Researcher: The target is the UPF0301 protein HKN95_04390 from Actinomycetota, possibly just one domain. Its site spans strands, loops and a helical stretch, mixing acidic and hydrophobic side chains. The binder is a nanobody, numbered sequentially.

Target: MTDSLVGRLLMATPSLLDPNFYRTAVLMIEHDEEGSLGVVLNRPLDIPVADYLDDWETLVVEPPVVFAGGPVQQEVALAVGRGPQSEGDISALIIGDIQLIDLDLDPAAVPFEQIRVFSGYAAWGPGQLEAELEEEAWWIVECDQEDPFTADPQALWSTILKRQGGRLALFATLPDDPGLN

Starting binder: EVQLQASGGGLVQAGGSLRLSCAASGRTSLLSTAAWFRQAPGKEREFVTAINLQDGSTSYTDSVKGRFTISRDNAKNTVYLEMNSLKPEDTAVYYCATRFSGFRRNLGSPESYDYWGQGTQVTVSS

Co-folded model of the target and the binder:
């Protein structure tokens, strides 16, 4: 029996020192036997969304910049959003009211109220994520509906761990390593 | 990691019809837009039609409007091009292409597409 990780968060553990993932929270978008795909929620770039997607600008939550979603295919733009779903759903549900948004659509024709835009994504081949979980590179936690839209991305990792309580909350007090950022 | 397989080309008389297919495999869940382009000998690859895979909206270059219809079957990860009332000037290699949504916004431009099929020849005789 395979539990899907779609809609869950992968929290980089302190042992994960890869600069692409150090102190990251990853929202899982796809998880199956051919592999997995996610977006890093807490790596803002110094690139205003309006520079490329000005027709979407009014929906973008603060900070209104592109976030680095991961190291794979950085020319790809992915977006997550929330808002009421309409009949004839034009987006892919991730969890709750959080949906994967097709940025090729007309923003005037979609029901989304708030979005976040990502450049690139994180990807795992078959069995790769499972091996990393066995090596304790990631903790799996539930995603709150505010997490993908955080106004404070630098605090997101520690905020999510504090919310878990117990042992994980203790790790939220670890100092950052600026040399890996 | 997306592969596209185009098929359905061939030789047909003017006024005839053909149906092209483009089957996608691999990590297809994030694909946004599929398109057909064509390239006649000595000419640049040109946009023919596109379909948004989420909402089914379509666009067509002027010379094919009313004659060509793009459609999708998302369950089969396949896009179709129905070509009717074919003319000799429709003779070309037809390429299917697809993209994730991205920062390049001109969907009539080949540079906006991430994955390409190898093409299928359509020849329309007088």
């Amino acid at each position: 029996m395979t539990d899907s990780l779609v809609g869950r968060l992968l929290m980089a553990t302190p042992s994960l020192l890869d600069p692409n993932f150090y102190r990251t929270a990853v929202l899982m978008i796809e998880h199956d036997e051919e592999g997995s795909l996610g977006v890093v929620l807490n790596r803002p770039l110094d690139i205003p969304v309006a520079d490329y997607l000005d027709d979407w600008e009014t929906l973008v939550v603060e900070p209104p910049v592109v976030f680095a979603g991961g190291p794979v295919q950085q020319e790809v733009a992915l977006a997550v959003g929330r808002g009421p779903q309409s009949e004839g759903d034009i987006s892919a549900l991730i969890i709750g009211d959080i949906q994967l948004i097709d940025l090729d659509l007309d923003p005037a024709a979609v029901p989304f109220e708030q979005i976040r835009v990502f450049s690139g994504y994180a990807a795992w081949g078959p069995g790769q994520l499972e091996a990393e979980l066995e090596e304790e590179a990631w903790w799996i936690v539930e995603c709150d509906q505010e997490d993908p839209f955080t106004a404070d991305p630098q605090a997101l990792w520690s905020t999510i761990l504090k919310r878990q309580g117990g042992r994980l909350a203790l790790f939220a007090t670890l100092p950052d390593d600026p040399g890996l950022n | 990691e997306v592969q596209l397989q185009a098929s359905g080309g061939g030789l047909v008389q003017a006024g005839g019809s053909l149906r092209l297919s483009c089957a996608a495999s691999g990590r297809t869940s994030l694909l946004s837009t599929a398109a057909w382009f064509r390239q006649a000998p000595g000419k640049e690859r040109e946009f023919v039609t596109a379909i948004n895979l989420q909402d089914g909206s379509t666009s067509y270059t002027d010379s094919v409007k009313g004659r060509f219809t793009i459609s999708r079957d998302n369950a089969k990860n396949t896009v179709y091009l129905e070509m009717n009332s074919l003319k000799p000037e429709d003779t070309a290699v037809y390429y299917c292409a697809t993209r994730f949504s991205g920062f390049r916004r001109n969907l009539g431009s080949p540079e906006s597409y991430d994955y390409w099929g190898q093409g299928t020849q359509v020849t329309v005789s007088s």

Modeller: Every structure and outcome here is predicted, and none is measured.

Researcher: What about S29K with T33Y, in CDR1?

Modeller: Ser29 hydrogen-bonds to target Glu30, and Thr33 to target Asp104. The prediction comes out about level, so the parent sequence stays. Lys29 reaches the target backbone at Ile29 and Ser91, while Tyr33 only rests against Asp104, perhaps offsetting that gain.

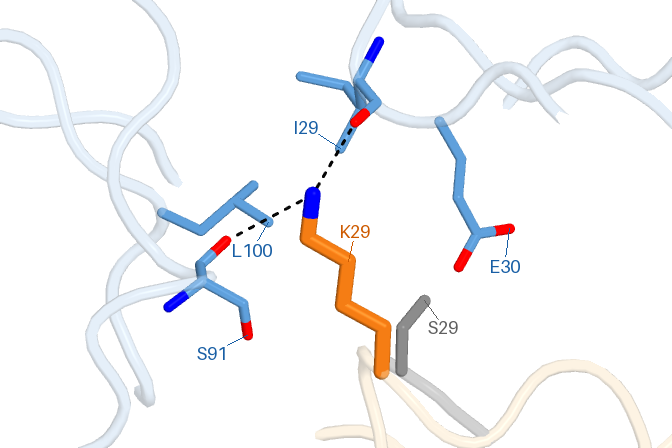
S29K beside target Ile29, Glu30, Ser91 and Leu100, with the old side chain gray, the new orange and the target blue. These views use one predicted model apiece and draw its polar contacts as dashes; a bond that most other predictions lack is treated as absent in the text.

Researcher: And F100L with R105G, in CDR3?

Modeller: Phe100 lies against target Val76 and Tyr121; Arg105 touches target Leu53 and salt-bridges Asp55. The variant falls far behind in the prediction, without a reliable placement. Losing both ring and charge may cost too much.

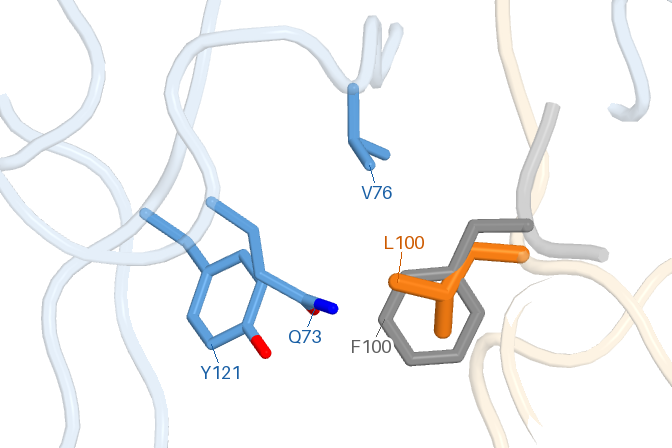
F100L beside target Gln73, Val76 and Tyr121.

Researcher: R99K and S101G, in the same loop?

Modeller: Arg99 salt-bridges target Asp104, and Ser101 pairs backbones with target Ala77. These changes are predicted to destabilize the complex greatly, leaving its arrangement uncertain. Lysine may fit the bridge poorly, or glycine may loosen the loop.

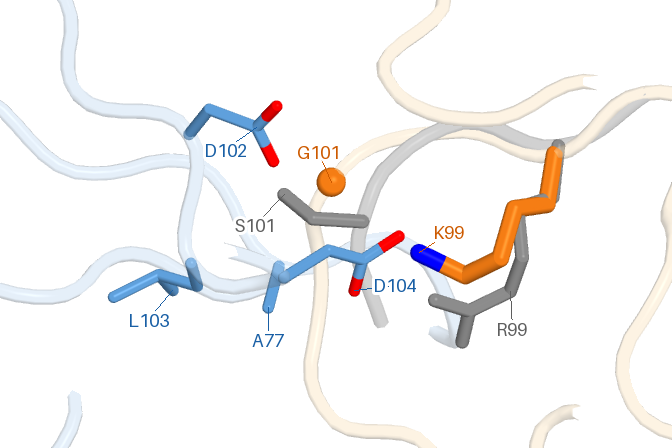
S101G and R99K laid onto the parent's pose, near target Ala77 and Asp104.

Researcher: Suppose S29K comes with Y115F?

Modeller: Ser29 bonds to target Glu30, and Tyr115 in CDR3 grazes target Gln73. This comes out ahead in the prediction and becomes the parent sequence. Both new residues make only glancing contact, though Arg105 gains a bond to the backbone of target Tyr52. The contacts don't show which change helps.

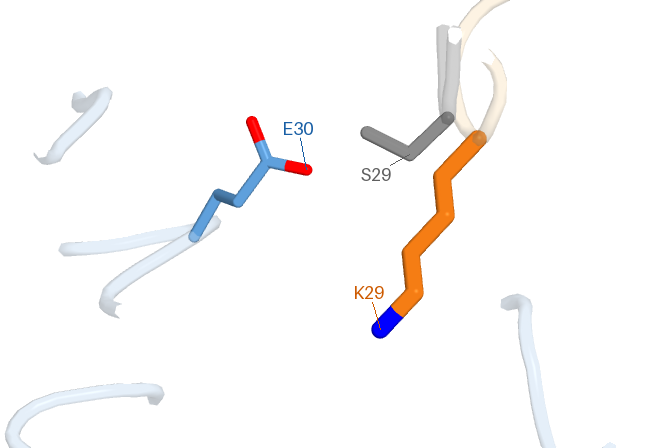
S29K beside target Glu30.

Researcher: How do G26Y and S32N fare in CDR1?

Modeller: Gly26 has no lasting contact; Ser32 hydrogen-bonds to target Asp102 and Asp104. The prediction puts the variant far behind, with no dependable binding mode. Asparagine may fit poorly between those aspartates, or tyrosine may distort the loop.

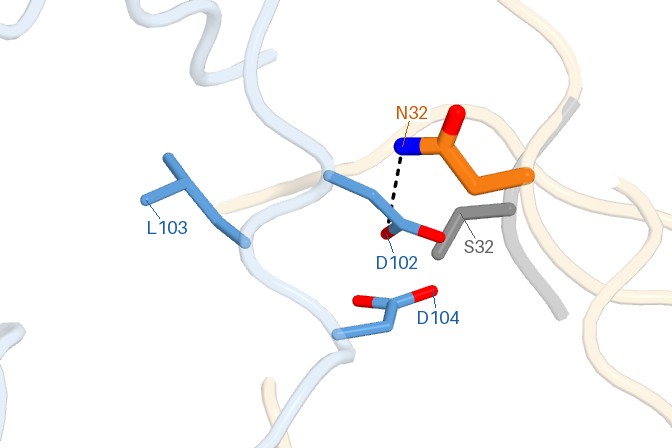
S32N beside target Asp102, Leu103 and Asp104.

Researcher: F100G with F103S?

Modeller: Phe100 covers target Val76 and Tyr121, while Phe103 sits among target Tyr52, Leu53, Val66, Ala77 and Val117. Severe destabilization is predicted, and the binder finds no clear position. Removing both rings probably leaves these hydrophobic surfaces uncovered.

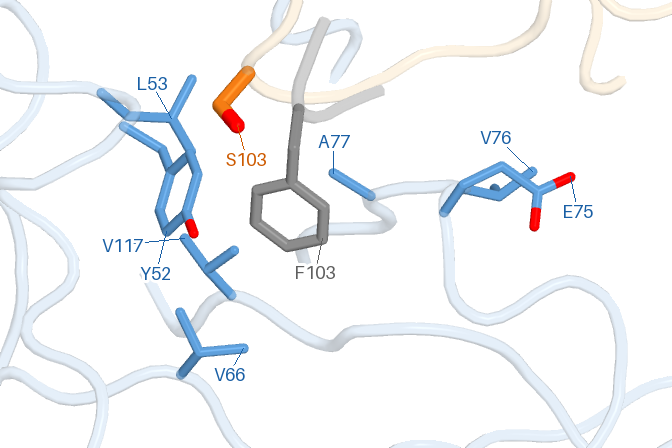
F103S laid onto the parent's pose, among target Tyr52, Leu53, Val66 and Val117.

Researcher: What of N52Q with G102N?

Modeller: Asn52 in CDR2 bonds to target Asp102; Gly102 in CDR3 skims the target around Val76. The pair is predicted to stabilize the complex, and both are carried forward. Gln52 lies against target Asp104 and Leu105, while Asn102 still only skims. Glutamine's reach may help, although neighbouring contacts shift too.

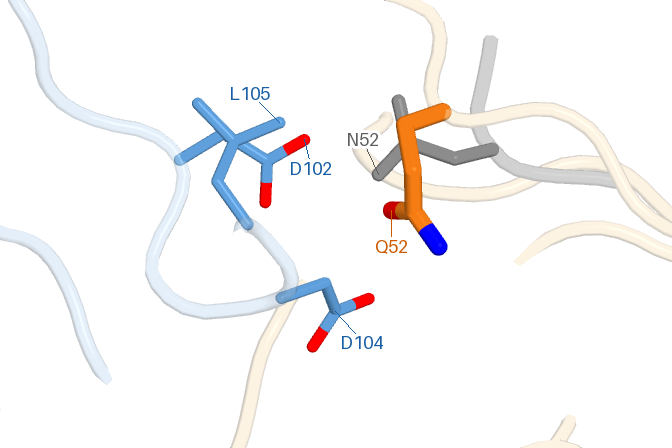
N52Q beside target Asp102, Asp104 and Leu105.

Researcher: D55K and S101D?

Modeller: The binder's Asp55, in CDR2, touches target Leu105. Ser101 pairs with target Ala77 and now bonds to Asp102. This lands far behind in the prediction, with no trustworthy pose. An added carboxylate near the target's aspartates is plausibly repelled, though Lys55 may contribute.

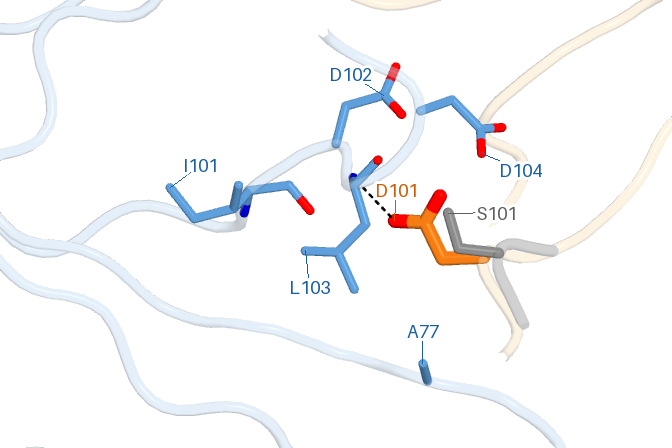
S101D beside target Ala77, Asp102 and Asp104.

Researcher: S32N alongside D55M?

Modeller: Ser32 bonds to target Asp104, and the binder's Asp55 meets target Leu105. The changes are predicted to destabilize the complex sharply. Met55 keeps its contact, but Asn32 rests on target Asp102 without the Asp104 bond, and Lys29 and Leu30 lose contacts. Position 32 seems to need serine's small hydroxyl.

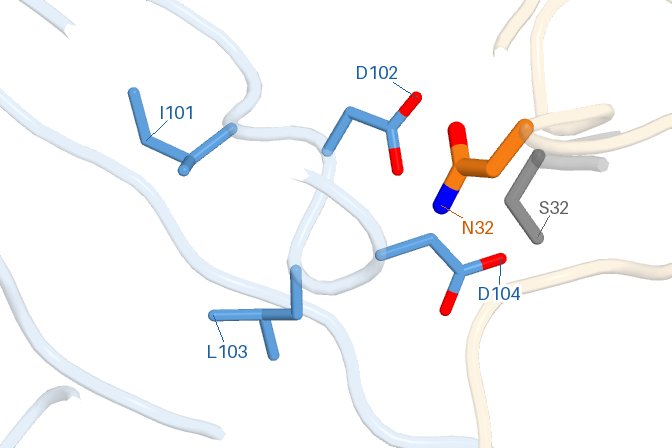
S32N near target Ile101, Asp102 and Asp104.

Researcher: K29L with S32G?

Modeller: Lys29 touches target Glu30 and Leu100 and bonds to the Ser91 backbone; Ser32 bonds to target Asp104. The variant trails far behind in the prediction, its placement unresolved. Neither new side chain can hydrogen-bond, which may explain it.

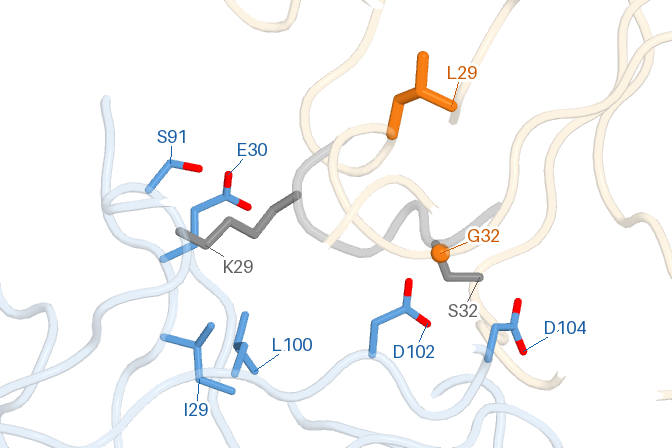
K29L and S32G laid onto the parent's pose, near target Glu30, Ser91 and Asp104.

Researcher: T33S with Q52N?

Modeller: Thr33 bonds to target Asp104, and Gln52 lies against Asp104 and Leu105. This comes out behind in the prediction. Ser33 keeps its bond and Asn52 regains target Asp102, but Lys29 and Leu30 lose contacts. That fits a preference for glutamine, though threonine's methyl may also matter.

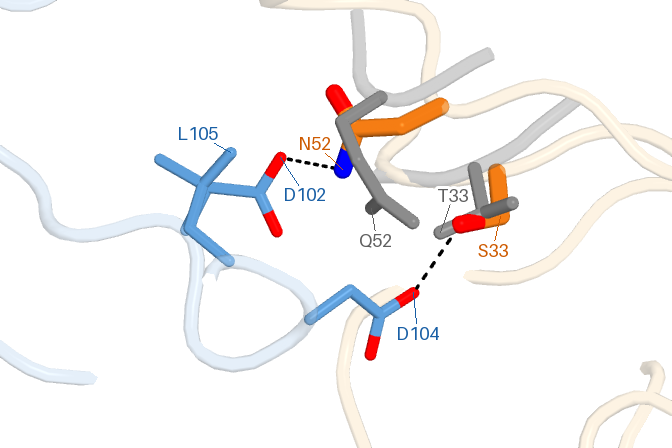
Q52N and T33S beside target Asp102, Asp104 and Leu105.

Researcher: S101Y and L107A, in CDR3?

Modeller: Ser101 bonds to target Ala77 and Asp102, and Leu107 leans on target Asp104. The prediction is of a greatly destabilized complex with no settled geometry. Tyrosine may crowd the backbone pairing, while alanine offers less support.

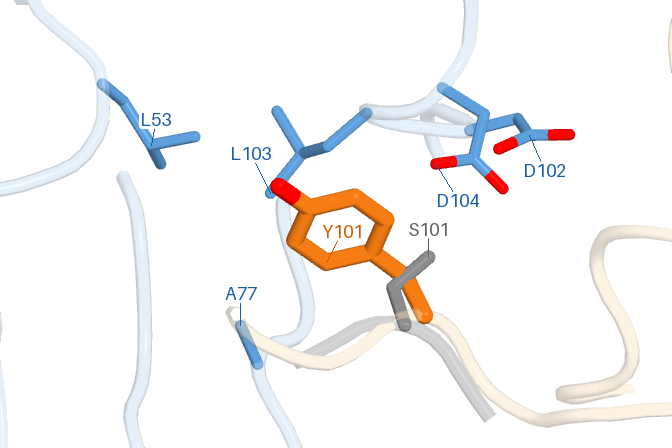
S101Y beside target Leu53, Ala77 and Asp102.

Researcher: L30V with L107F?

Modeller: Leu30 in CDR1 nestles against target Leu37, Leu78 and Tyr121; Leu107 meets target Asp104. The variant comes out far behind in the prediction and cannot be placed reliably. Valine may be too short, or phenylalanine too bulky.

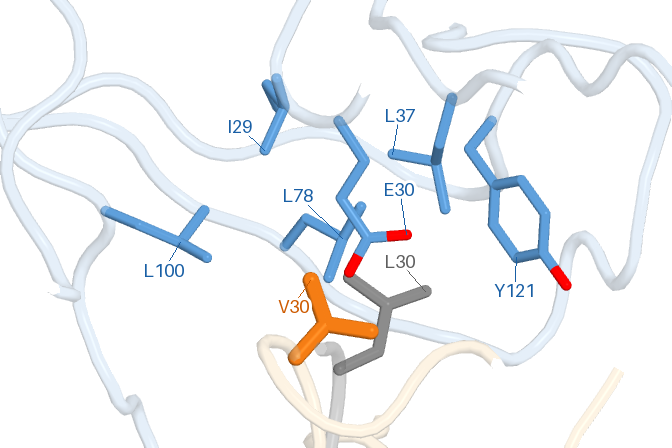
L30V beside target Leu37, Leu78 and Tyr121.

Researcher: G26V with S101P?

Modeller: Gly26 has no regular partner, while Ser101 bonds to target Ala77 and Asp102. Destabilization is predicted. Val26 stays clear of the target, though CDR1 contacts rearrange. Pro101 keeps the backbone pairing but loses the Asp102 bond, which may be why this loss is milder than with other replacements there, yet still a loss.

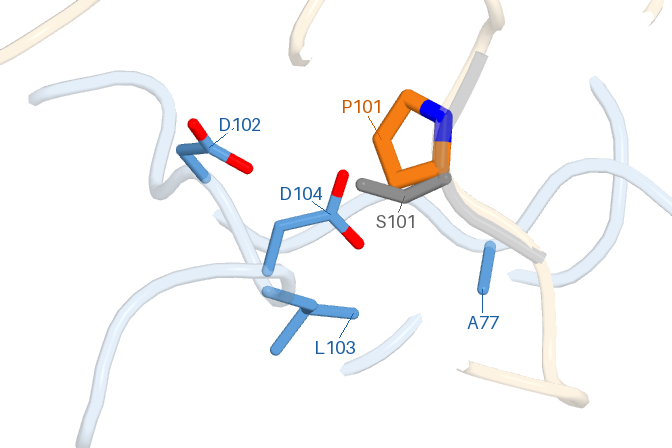
S101P beside target Ala77, Asp102 and Leu103.

Researcher: F100V and F103L?

Modeller: Phe100 touches target Gln73 and Val76, and Phe103 occupies the pocket around target Leu53. The prediction places this behind the parent sequence. Val100 retains only Val76, and Leu103 loses target Val66, Val117 and Ser119. Smaller hydrophobes apparently fill the space incompletely.

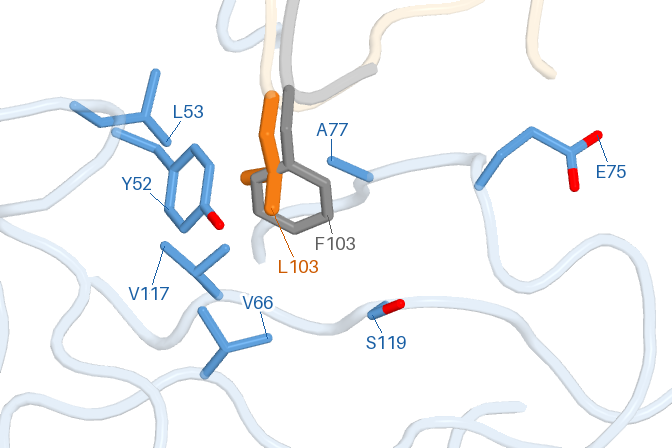
F103L among target Tyr52, Leu53, Val66 and Val117.

Researcher: Q54N with D114S?

Modeller: Gln54 in CDR2 bonds to the target backbone at Leu100 and Asp102; Asp114 in CDR3 has no consistent contact. These changes are predicted to stabilize the complex and are kept. Asn54 meets target Asp89 and Ile90 and bonds to Asp102, while Ser114 brushes target Gln73 and Glu75. The shorter amide may fit better, or shedding a negative charge near Glu75 may help.

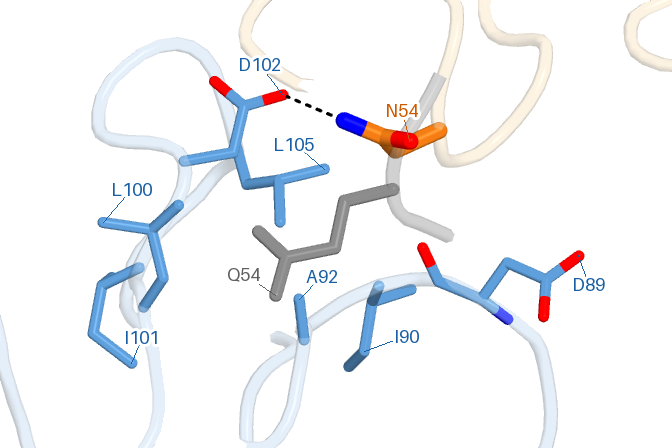
Q54N beside target Asp89, Ile90 and Asp102.

Researcher: Which design is best overall?

Modeller: The one carrying S29K, N52Q, Q54N, G102N, D114S and Y115F. It comes out far ahead of the start in the prediction, with a confidently modelled interface.

Final binder: EVQLQASGGGLVQAGGSLRLSCAASGRTKLLSTAAWFRQAPGKEREFVTAIQLNDGSTSYTDSVKGRFTISRDNAKNTVYLEMNSLKPEDTAVYYCATRFSNFRRNLGSPESYSFWGQGTQVTVSS

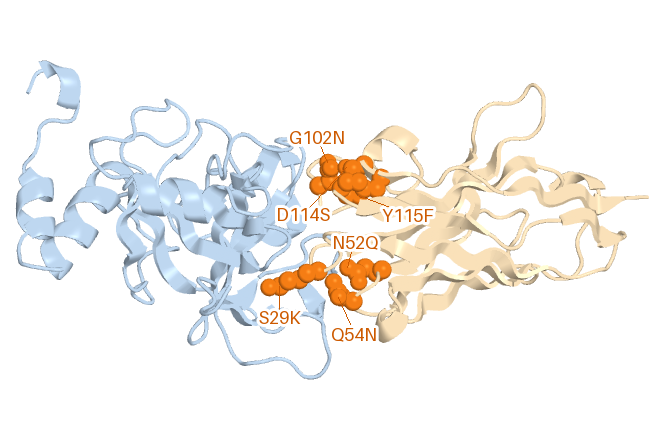
The final complex, target pale blue and binder pale orange, with side chains that differ from the start as orange spheres.

Researcher: What does this target want from a binder?

Modeller: Changes came in pairs, so individual roles are inferred. The predictions favor aromatic rings at binder position 103, filling the pocket around target Leu53 and Val117, and at 100, covering target Val76 and Tyr121. Leucine at 30 suits target Leu37, and serine at 101 suits the backbone pairing with target Ala77.

Around those, they favor positive or polar partners for the target's acids: Arg27 and Lys29 by Glu30, Arg105 for Asp55, Ser32, Thr33 and Arg99 for Asp104, and the amides Gln52 and Asn54 for Asp102. They disfavor shrinking the hydrophobic anchors, replacing serine at 32 or 101, and putting negative charge beside those acids.